# Mutating a minibinder against a DapH/DapD/GlmU-related protein

The target is a DapH/DapD/GlmU-related protein from Flammeovirga kamogawensis, or possibly one domain of it.

Target sequence: MTGLLKIYYTKILKRPHYIHIPIGLLLVNFLFQRIFRINSEVPFSVHYTNKIRGYKFMEIHDSSNISLTVSSGCYFAASKRSKLVIKKNVIIAPNVLINTENHGLKDRRIYNGKIIIINSNVWIGANSLILSGAEIGENCTIAGGSVVLRGAYRGNTLLAGNPAVIKKEIV

Starting binder sequence: GRRRDLAGLSMAEFRRRAARAPDRTFRSYGEFRRYASSLARRGDVEEQQFAVYKYYRQQGAPDLIAMQFAANFPV

Structure prediction before any mutation:
């Protein structure tokens, strides 16, 4: 049985890491995603409490898409003019919002959304917001409840607060 | 309860602290889940996350996957 699941995950789904995820969780996600059609455009397993809008404008590394399989309450949004890139080994805790979209404050027809890039080995704490144009460097930690605005944040740092700022270097 | 530091820890610091946490053996997933839930109810969130991490590592999960469960384990 385990060997058949490994072959299925590796050969058919092309997601060998699923062998480590409890089968019950994968079955629940499958039920809501494929039968009830919640997040059905997303090709990998997503917990039904997450909301993914504009997946075709996202590039999420397989080692990081696990976060959406096991995490809950997240909201990701991207569009053609402002894509989302999540590199490898990113951990996304519950209730995280990542949204690349933005419009002008005075004229809503003005689109100023900007790509979000989350580099490798970033840990995003629960209830954090990552907003349009944020570029987060490698090995950063975003403390829970942070609001990360547009800007480049150098790697190996702790970001915290609303608005989030670099609080210290991570050694 | 030592939750306060985990939201601000790097992955490397989490691993270092988890390595020093006690090893535990459980007869079943149900026993593990009851233990992890009891830690959460007492407010021992840091200990819960380390216990979750170690449990999945003991089950053969890679480091990243064990960390994913530690960060996301329901109470």
């Amino acid at each position: 049985m385990t060997g058949l699941l490994k072959i299925y995950y590796t050969k058919i789904l092309k997601r060998p890491h699923y062998i480590h995820i409890p089968i019950g969780l994968l079955l629940v996600n499958f039920l809501f995603q494929r039968i009830f059609r919640i997040n059905s455009e997303v090709p990998f397993s997503v917990h039904y409490t997450n909301k993914i809008r504009g997946y075709k404008f996202m590039e999420i590394h397989d080692s990081s898409n696990i976060s959406l399989t096991v995490s809950s309450g997240c909201y990701f949004a991207a569009s053609k003019r402002s894509k989302l890139v999540i590199k490898k080994n990113v951990i996304i805790a519950p209730n995280v919002l990542i949204n690349t979209e933005n419009h002008g404050l005075k004229d809503r027809r003005i689109y100023n959304g900007k790509i979000i890039i989350i580099n490798s080995n970033v840990w995003i704490g629960a209830n954090s917001l990552i907003l349009s144009g944020a570029e987060i460097g490698e090995n950063c930690t975003i403390a829970g409840g942070s609001v990360v605005l547009r800007g480049a944040y150098r790697g190996n740092t702790l970001l915290a607060g609303n608005p989030a700022v670099i609080k210290k270097e991570i050694v | 309860g030592r939750r306060r530091d985990l939201a601000g820890l790097s992955m490397a610091e989490f691993r270092r602290r988890a390595a020093r946490a006690p090893d535990r053996t459980f007869r079943s997933y149900g026993e593990f889940r009851r233990y992890a839930s009891s830690l959460a109810r007492r407010g021992d969130v840091e200990e819960q996350q380390f216990a979750v991490y170690k449990y999945y590592r003991q089950q053969g999960a890679p480091d990243l996957i064990a960390m994913q469960f530690a960060a996301n384990f329901p109470v």

All structures and binding outcomes here are computed predictions, and none was measured in an experiment.

Step 1. S10Q lengthens a binder loop residue that rests against the target's I170. Predicted affinity is lower, and the starting design is kept. Q10 still touches I170 and finds no new partner, so the contacts do not explain the loss.

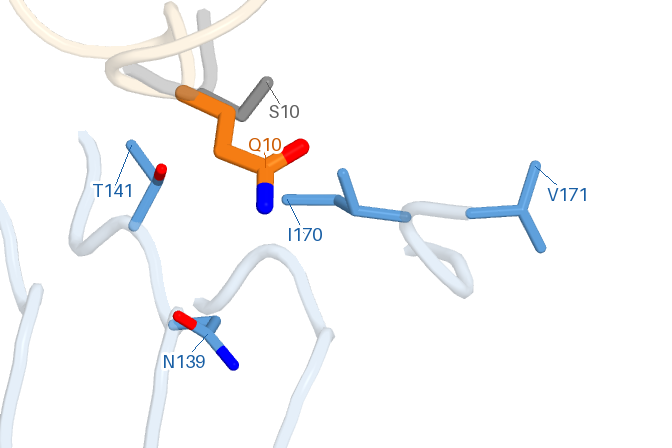
Binder S10Q near target T141, I170 and V171, with the old side chain in gray, the new one in orange and target residues in blue. Only one of the repeated predictions is pictured each time, with dashes for its possible hydrogen bonds; the text goes by what most predictions agree on, which may be fewer bonds.

Step 2. L64I+Q68R alters the binder's fourth helix. L64 lies against target S63, N89 and I91, while Q68 touches I66, S67 and I91 and hydrogen-bonds to S67 and the V90 backbone. The modelled interaction gets much weaker, and both mutations are dropped. The binder can no longer be placed with confidence. Arginine may fit poorly in the glutamine's close polar site, but the two effects cannot be separated.

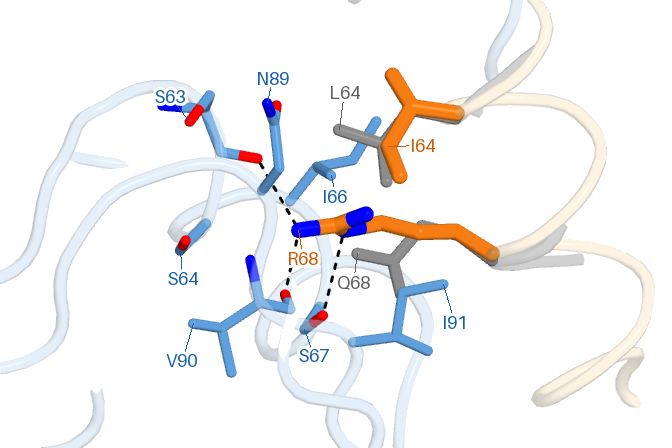
Binder L64I+Q68R with target S63, I66, S67, N89, V90 and I91.

Step 3. F69S removes a binder ring that sits on target I21, P22 and V70. Predicted affinity falls, so the phenylalanine stays. The position of the mutant on the target is uncertain; a small polar serine probably leaves this hydrophobic patch uncovered.

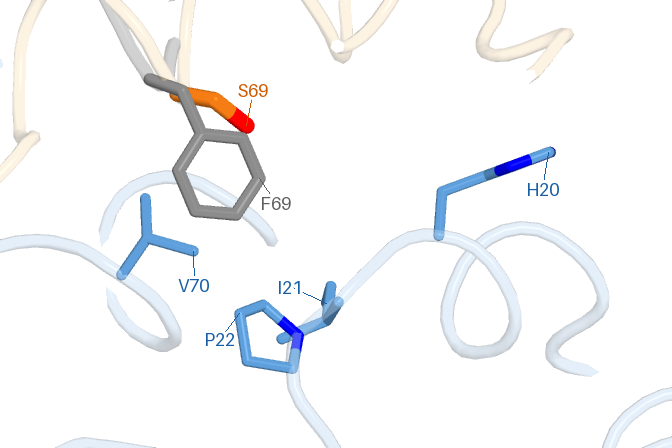
Binder F69S with target H20, I21, P22 and V70.

Step 4. L6N replaces a binder loop leucine that has no consistent contact with the target. The modelled interaction gets stronger, making this the best design so far. N6 lies against target W123 and hydrogen-bonds to the backbone of I142. The amide probably helps by pairing with an exposed backbone group, which leucine's side chain cannot do.

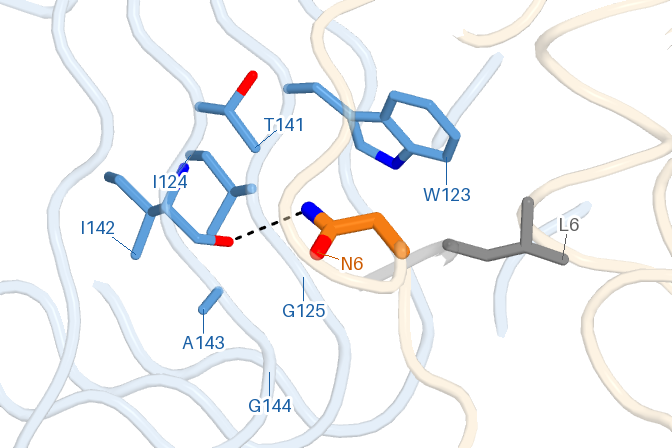
Binder L6N with target W123, T141 and I142.

Step 5. N72V changes a fourth-helix residue of the binder that touches target V70 and S71 and hydrogen-bonds to S71 and the I92 backbone. Predicted affinity is about the same, and the mutation is not adopted. V72 contacts V70, S71 and P94 without those bonds. Elsewhere, binder I65 reaches target H17, and binder Q68 loses its bond to V90. Compact nonpolar contact seems able to stand in for the asparagine's hydrogen bonds.

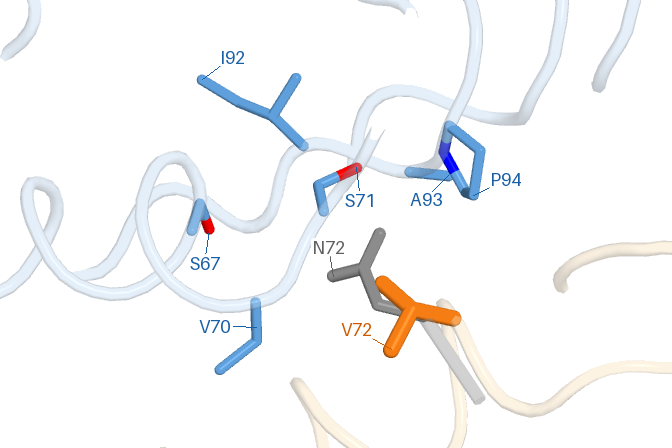
Binder N72V with target V70, S71, I92 and P94.

Step 6. R4H+L64S changes binder R4, which has no lasting target contact, and L64, which lies on target S63, N89 and I91. Predicted affinity is higher, and both mutations join L6N in the best design so far. H4 makes no lasting contact either, and the binder's S64 only grazes N89. A serine may suit these partly polar surroundings, but the contacts offer no clear explanation and neither mutation is tested alone.

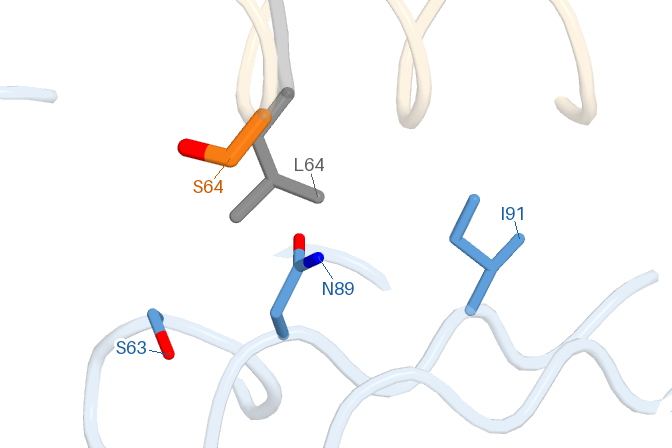
Binder L64S with target S63, N89 and I91.

Step 7. G8V+N72Y enlarges binder G8, which brushes target T141 and L158, and N72, which bonds to S71 and the I92 backbone. The result is a much weaker modelled interaction, and the pair is discarded. V8 still only brushes the same residues, while Y72 lies on target A93 and P94 and hydrogen-bonds to W123. Binder N6 loses its bond to I142, and binder P62 leaves H20. Either the bulky ring or the loss of a flexible glycine could be disturbing the fit.

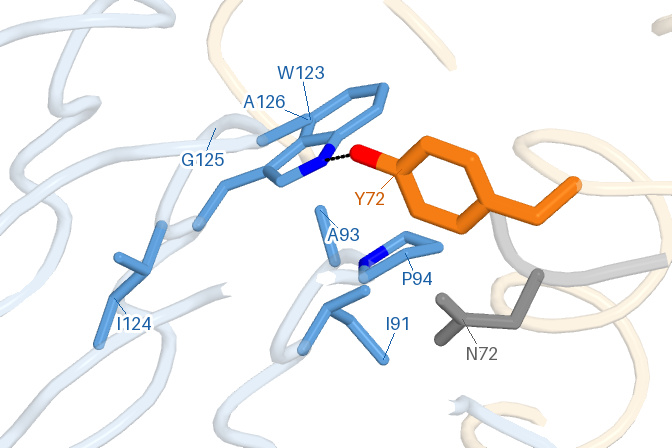
Binder N72Y with target A93, P94 and W123.

Step 8. N6L+I65L restores leucine where binder N6 touches target W123 and T141 and bonds to I142, and reshapes I65, which contacts H17, H20 and I66. Predicted affinity drops sharply, so neither is kept. L65 retains its partners, but L6 holds only W123. Binder N72 gains P94, while binder P62 loses H20 and Q68 loses its V90 bond. Losing the I142 bond probably contributes, in line with step 4, though I65L may add to the cost.

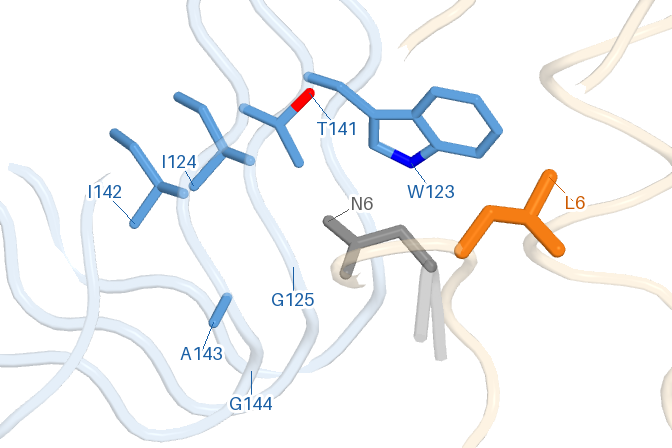
Binder N6L with target W123, T141 and I142.

Step 9. F69Y adds a hydroxyl to the binder ring that covers target H20, I21, P22 and V70. The modelled interaction gets weaker, and F69 remains. Y69 hydrogen-bonds to the H20 backbone but keeps its packing only with P22. Binder Q68 also loses I91, while binder S10 gains a backbone bond to T141. The new bonds apparently do not repay the lost hydrophobic contact.

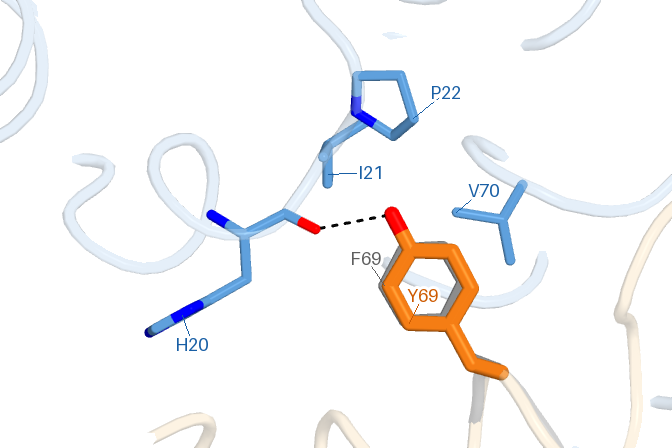
Binder F69Y with target H20, I21, P22 and V70.

Step 10. N72W puts the largest side chain in place of the binder asparagine that bonds to target S71 and I92. Predicted affinity is lower, and the mutation is set aside. W72 contacts V70, S71 and P94 and hydrogen-bonds to the target's S72. Its binder neighbors shift: Q68 gains V70 and trades its V90 bond for one to I92, I65 loses I66, and F69 loses H20. The indole's bulk probably unsettles the helix against the target.

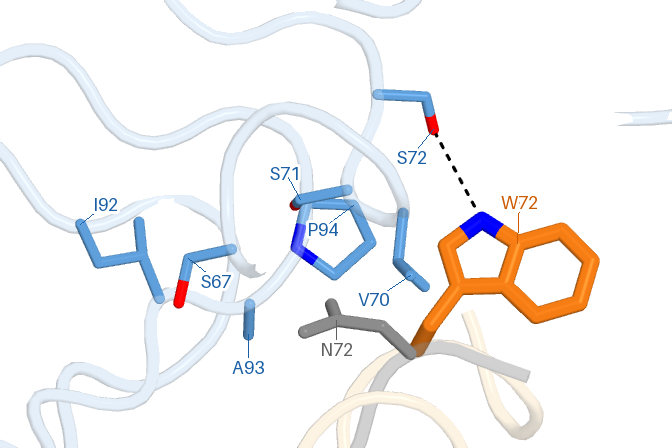
Binder N72W with target V70, S71, S72 and P94.

Step 11. Y56N shrinks a residue in the binder's third helix that just reaches target H20 and P22. There is little change in predicted affinity, and Y56 is retained. N56 has no regular target contact, which suggests that the ring's glancing touch contributes little.

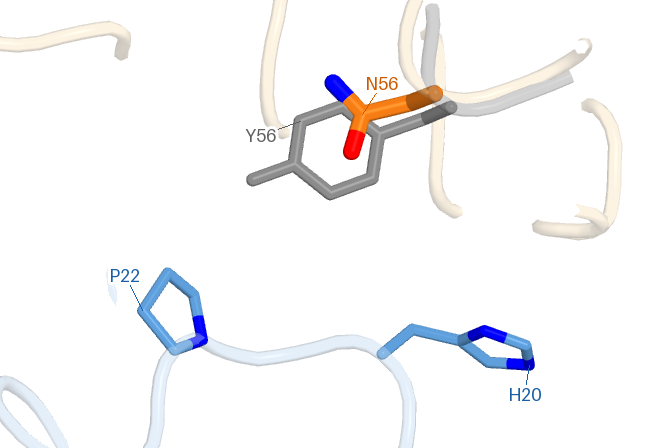
Binder Y56N with target H20 and P22.

Step 12. L9N+N72F changes binder L9, whose backbone hydrogen-bonds to target T141, and N72, with its bonds to S71 and I92. The modelled interaction weakens greatly, and neither mutation is carried forward. N9 preserves the backbone bond. F72 spreads over target V70, S71, I92, A93 and P94, while binder A71 loses W123. Crowding by the ring would agree with step 10, but L9N may share responsibility.

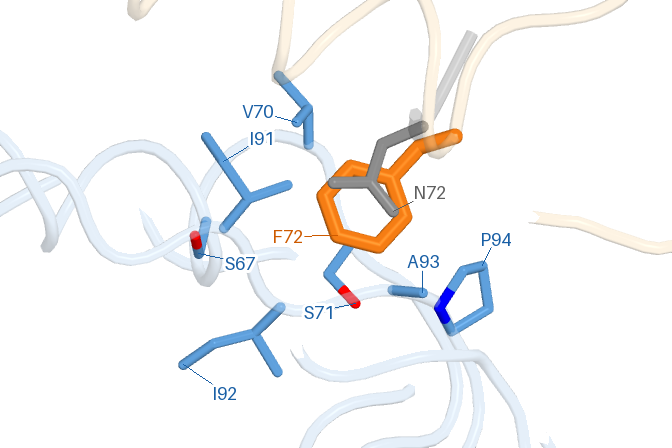
Binder N72F with target V70, S71, I92, A93 and P94.

Step 13. N72M substitutes a long, flexible side chain for the binder amide beside target V70, S71 and I92. Predicted affinity goes down, so N72 stays. M72 touches V70, S71 and P94 and forms no hydrogen bond. Valine has the same contacts at no evident cost, so length is the likelier problem.

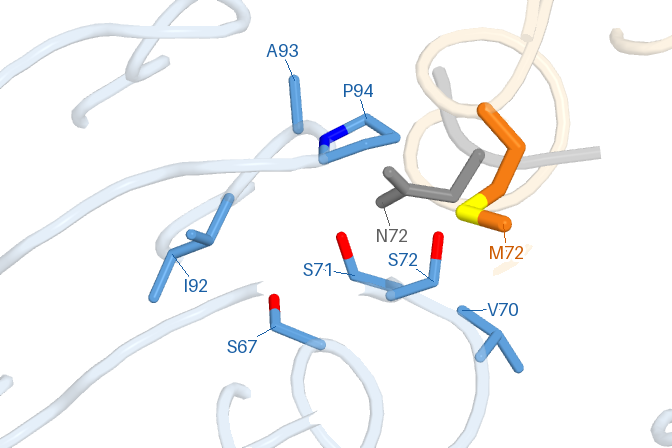
Binder N72M with target V70, S71 and P94.

Step 14. F14E places an acid in the binder's first helix, where the phenylalanine rests on target W123. Predicted affinity is much lower, and the mutation is rejected. E14 still touches W123, but binder M67 no longer does, and binder Y56 replaces P62 against target H20. A carboxylate is probably a poor substitute for an aromatic ring in the nonpolar cluster around this tryptophan.

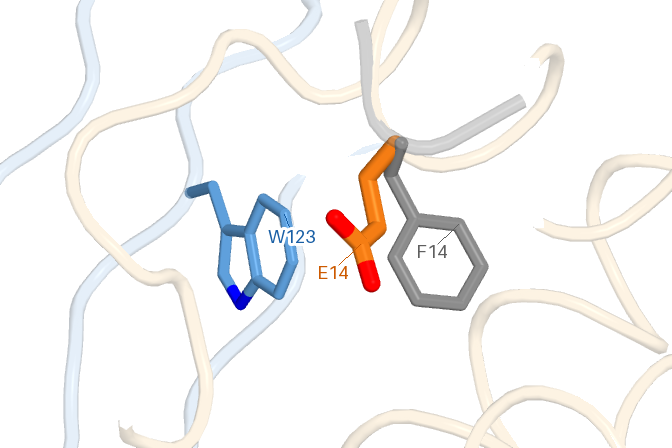
Binder F14E with target W123.

Step 15. G60S adds a small side chain to a binder loop residue that skims target H20. The modelled interaction is essentially unchanged, and the glycine is kept. S60 is just as peripheral, which probably explains the indifference.

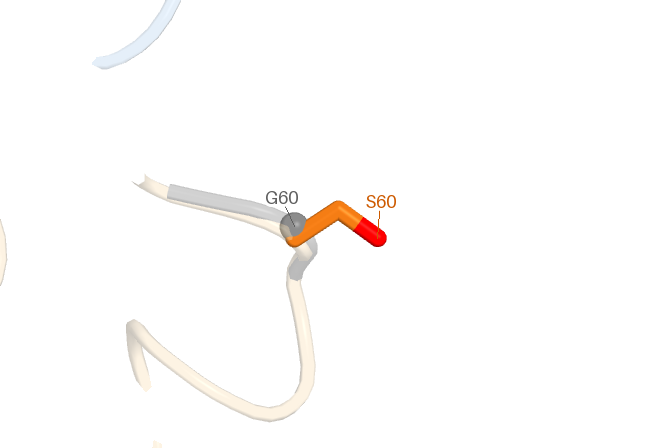
Binder G60S, with no target residue close enough to be drawn.

Step 16. A71M extends a fourth-helix alanine of the binder that lies against target W123. A large fall in predicted affinity follows, so A71 remains. M71 touches I91 as well as W123. The added contact does not explain the loss, though the space may be too tight for methionine.

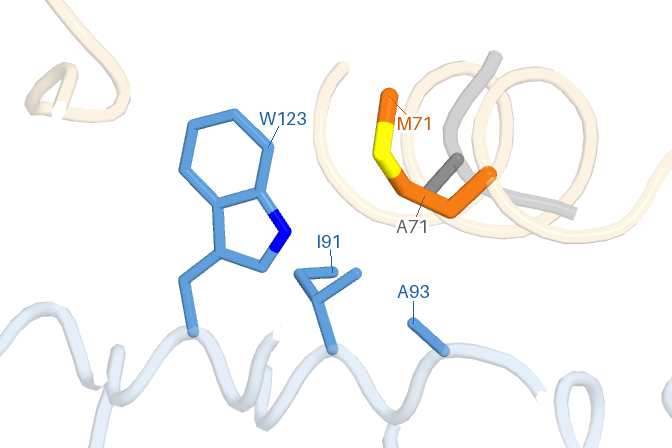
Binder A71M with target I91, A93 and W123.

Step 17. M11Q changes a first-helix residue of the binder that lies across target I91, N121, V122 and W123. The modelled interaction strengthens, and M11Q enters the best design so far. Q11 still packs against I91, N121 and W123 and adds hydrogen bonds to the backbone of N89, N121 and V122. Binder S10 also gains a backbone bond to T141. Glutamine has roughly methionine's reach, and its amide probably satisfies backbone groups that methionine merely covers.

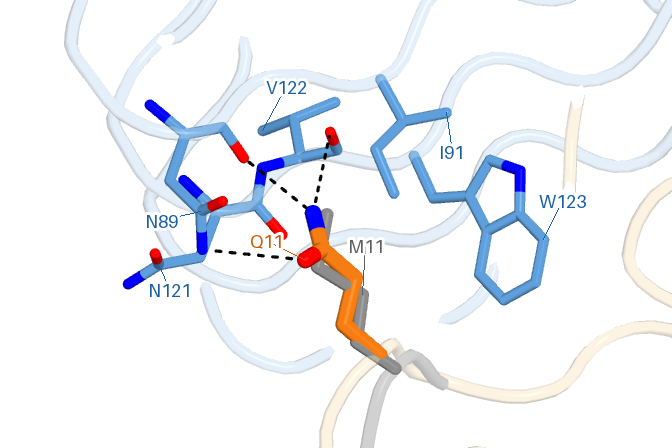
Binder M11Q with target N89, I91, N121, V122 and W123.

Step 18. D5S+F69Y changes binder D5, which touches target G125 and bonds to the A126 backbone, and F69, which covers H20, I21, P22 and V70. Predicted affinity is lower, and both are dropped. S5 makes no persistent contact, and Y69 again bonds to H20 while packing only on P22. Since F69Y is unfavorable alone, the cost of D5S is unclear.

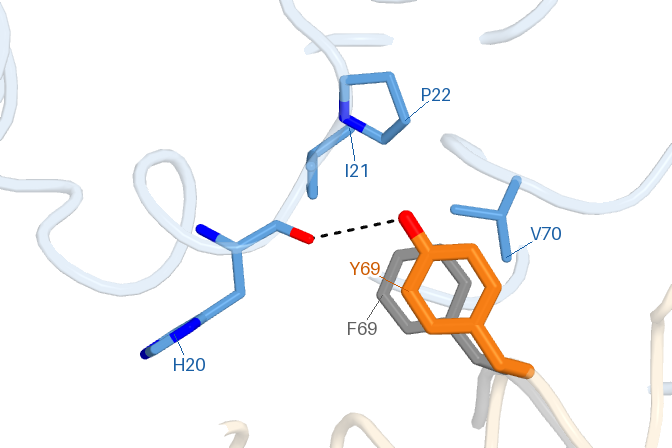
Binder F69Y with target H20, I21, P22 and V70.

The best design overall comes from step 17 and carries R4H+L6N+M11Q+L64S. Its predicted affinity is much higher than that of the starting design, and its interface is modelled with confidence.

Final binder sequence: GRRHDNAGLSQAEFRRRAARAPDRTFRSYGEFRRYASSLARRGDVEEQQFAVYKYYRQQGAPDSIAMQFAANFPV

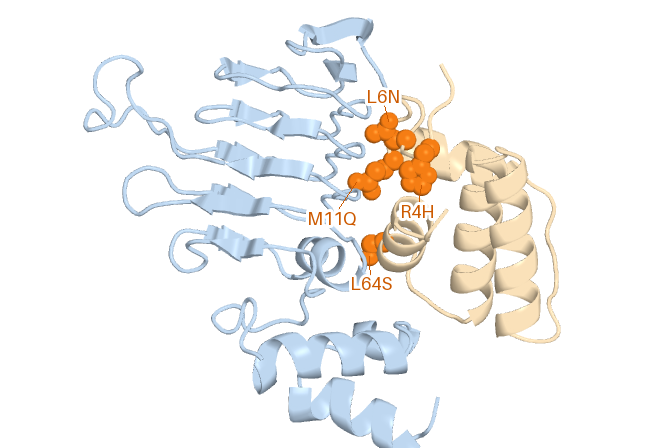
The whole final complex, with the target in pale blue, the binder in pale orange and the side chains that differ from the start as orange spheres.

On this target, the predictions favor binder amides that reach exposed loop backbone: N6 to I142, and Q11 to N89, N121 and V122. Binder Q68 makes similar bonds to target S67 and V90, as does D5 to A126, although neither is tested alone.

The hydrophobic sites favor a close fit. Target W123 is best served by binder F14 and the small A71, with M67 alongside, and the I21, P22 and V70 patch by F69. Binder position 72 should stay compact, as asparagine or valine, and serine is preferred to glutamine at 10. Positions 56 and 60 tolerate the changes tried, and 64 need not be hydrophobic.

The predictions argue against an acid at 14, serine or tyrosine at 69, and long or bulky side chains at 71 and 72, even when these add contacts.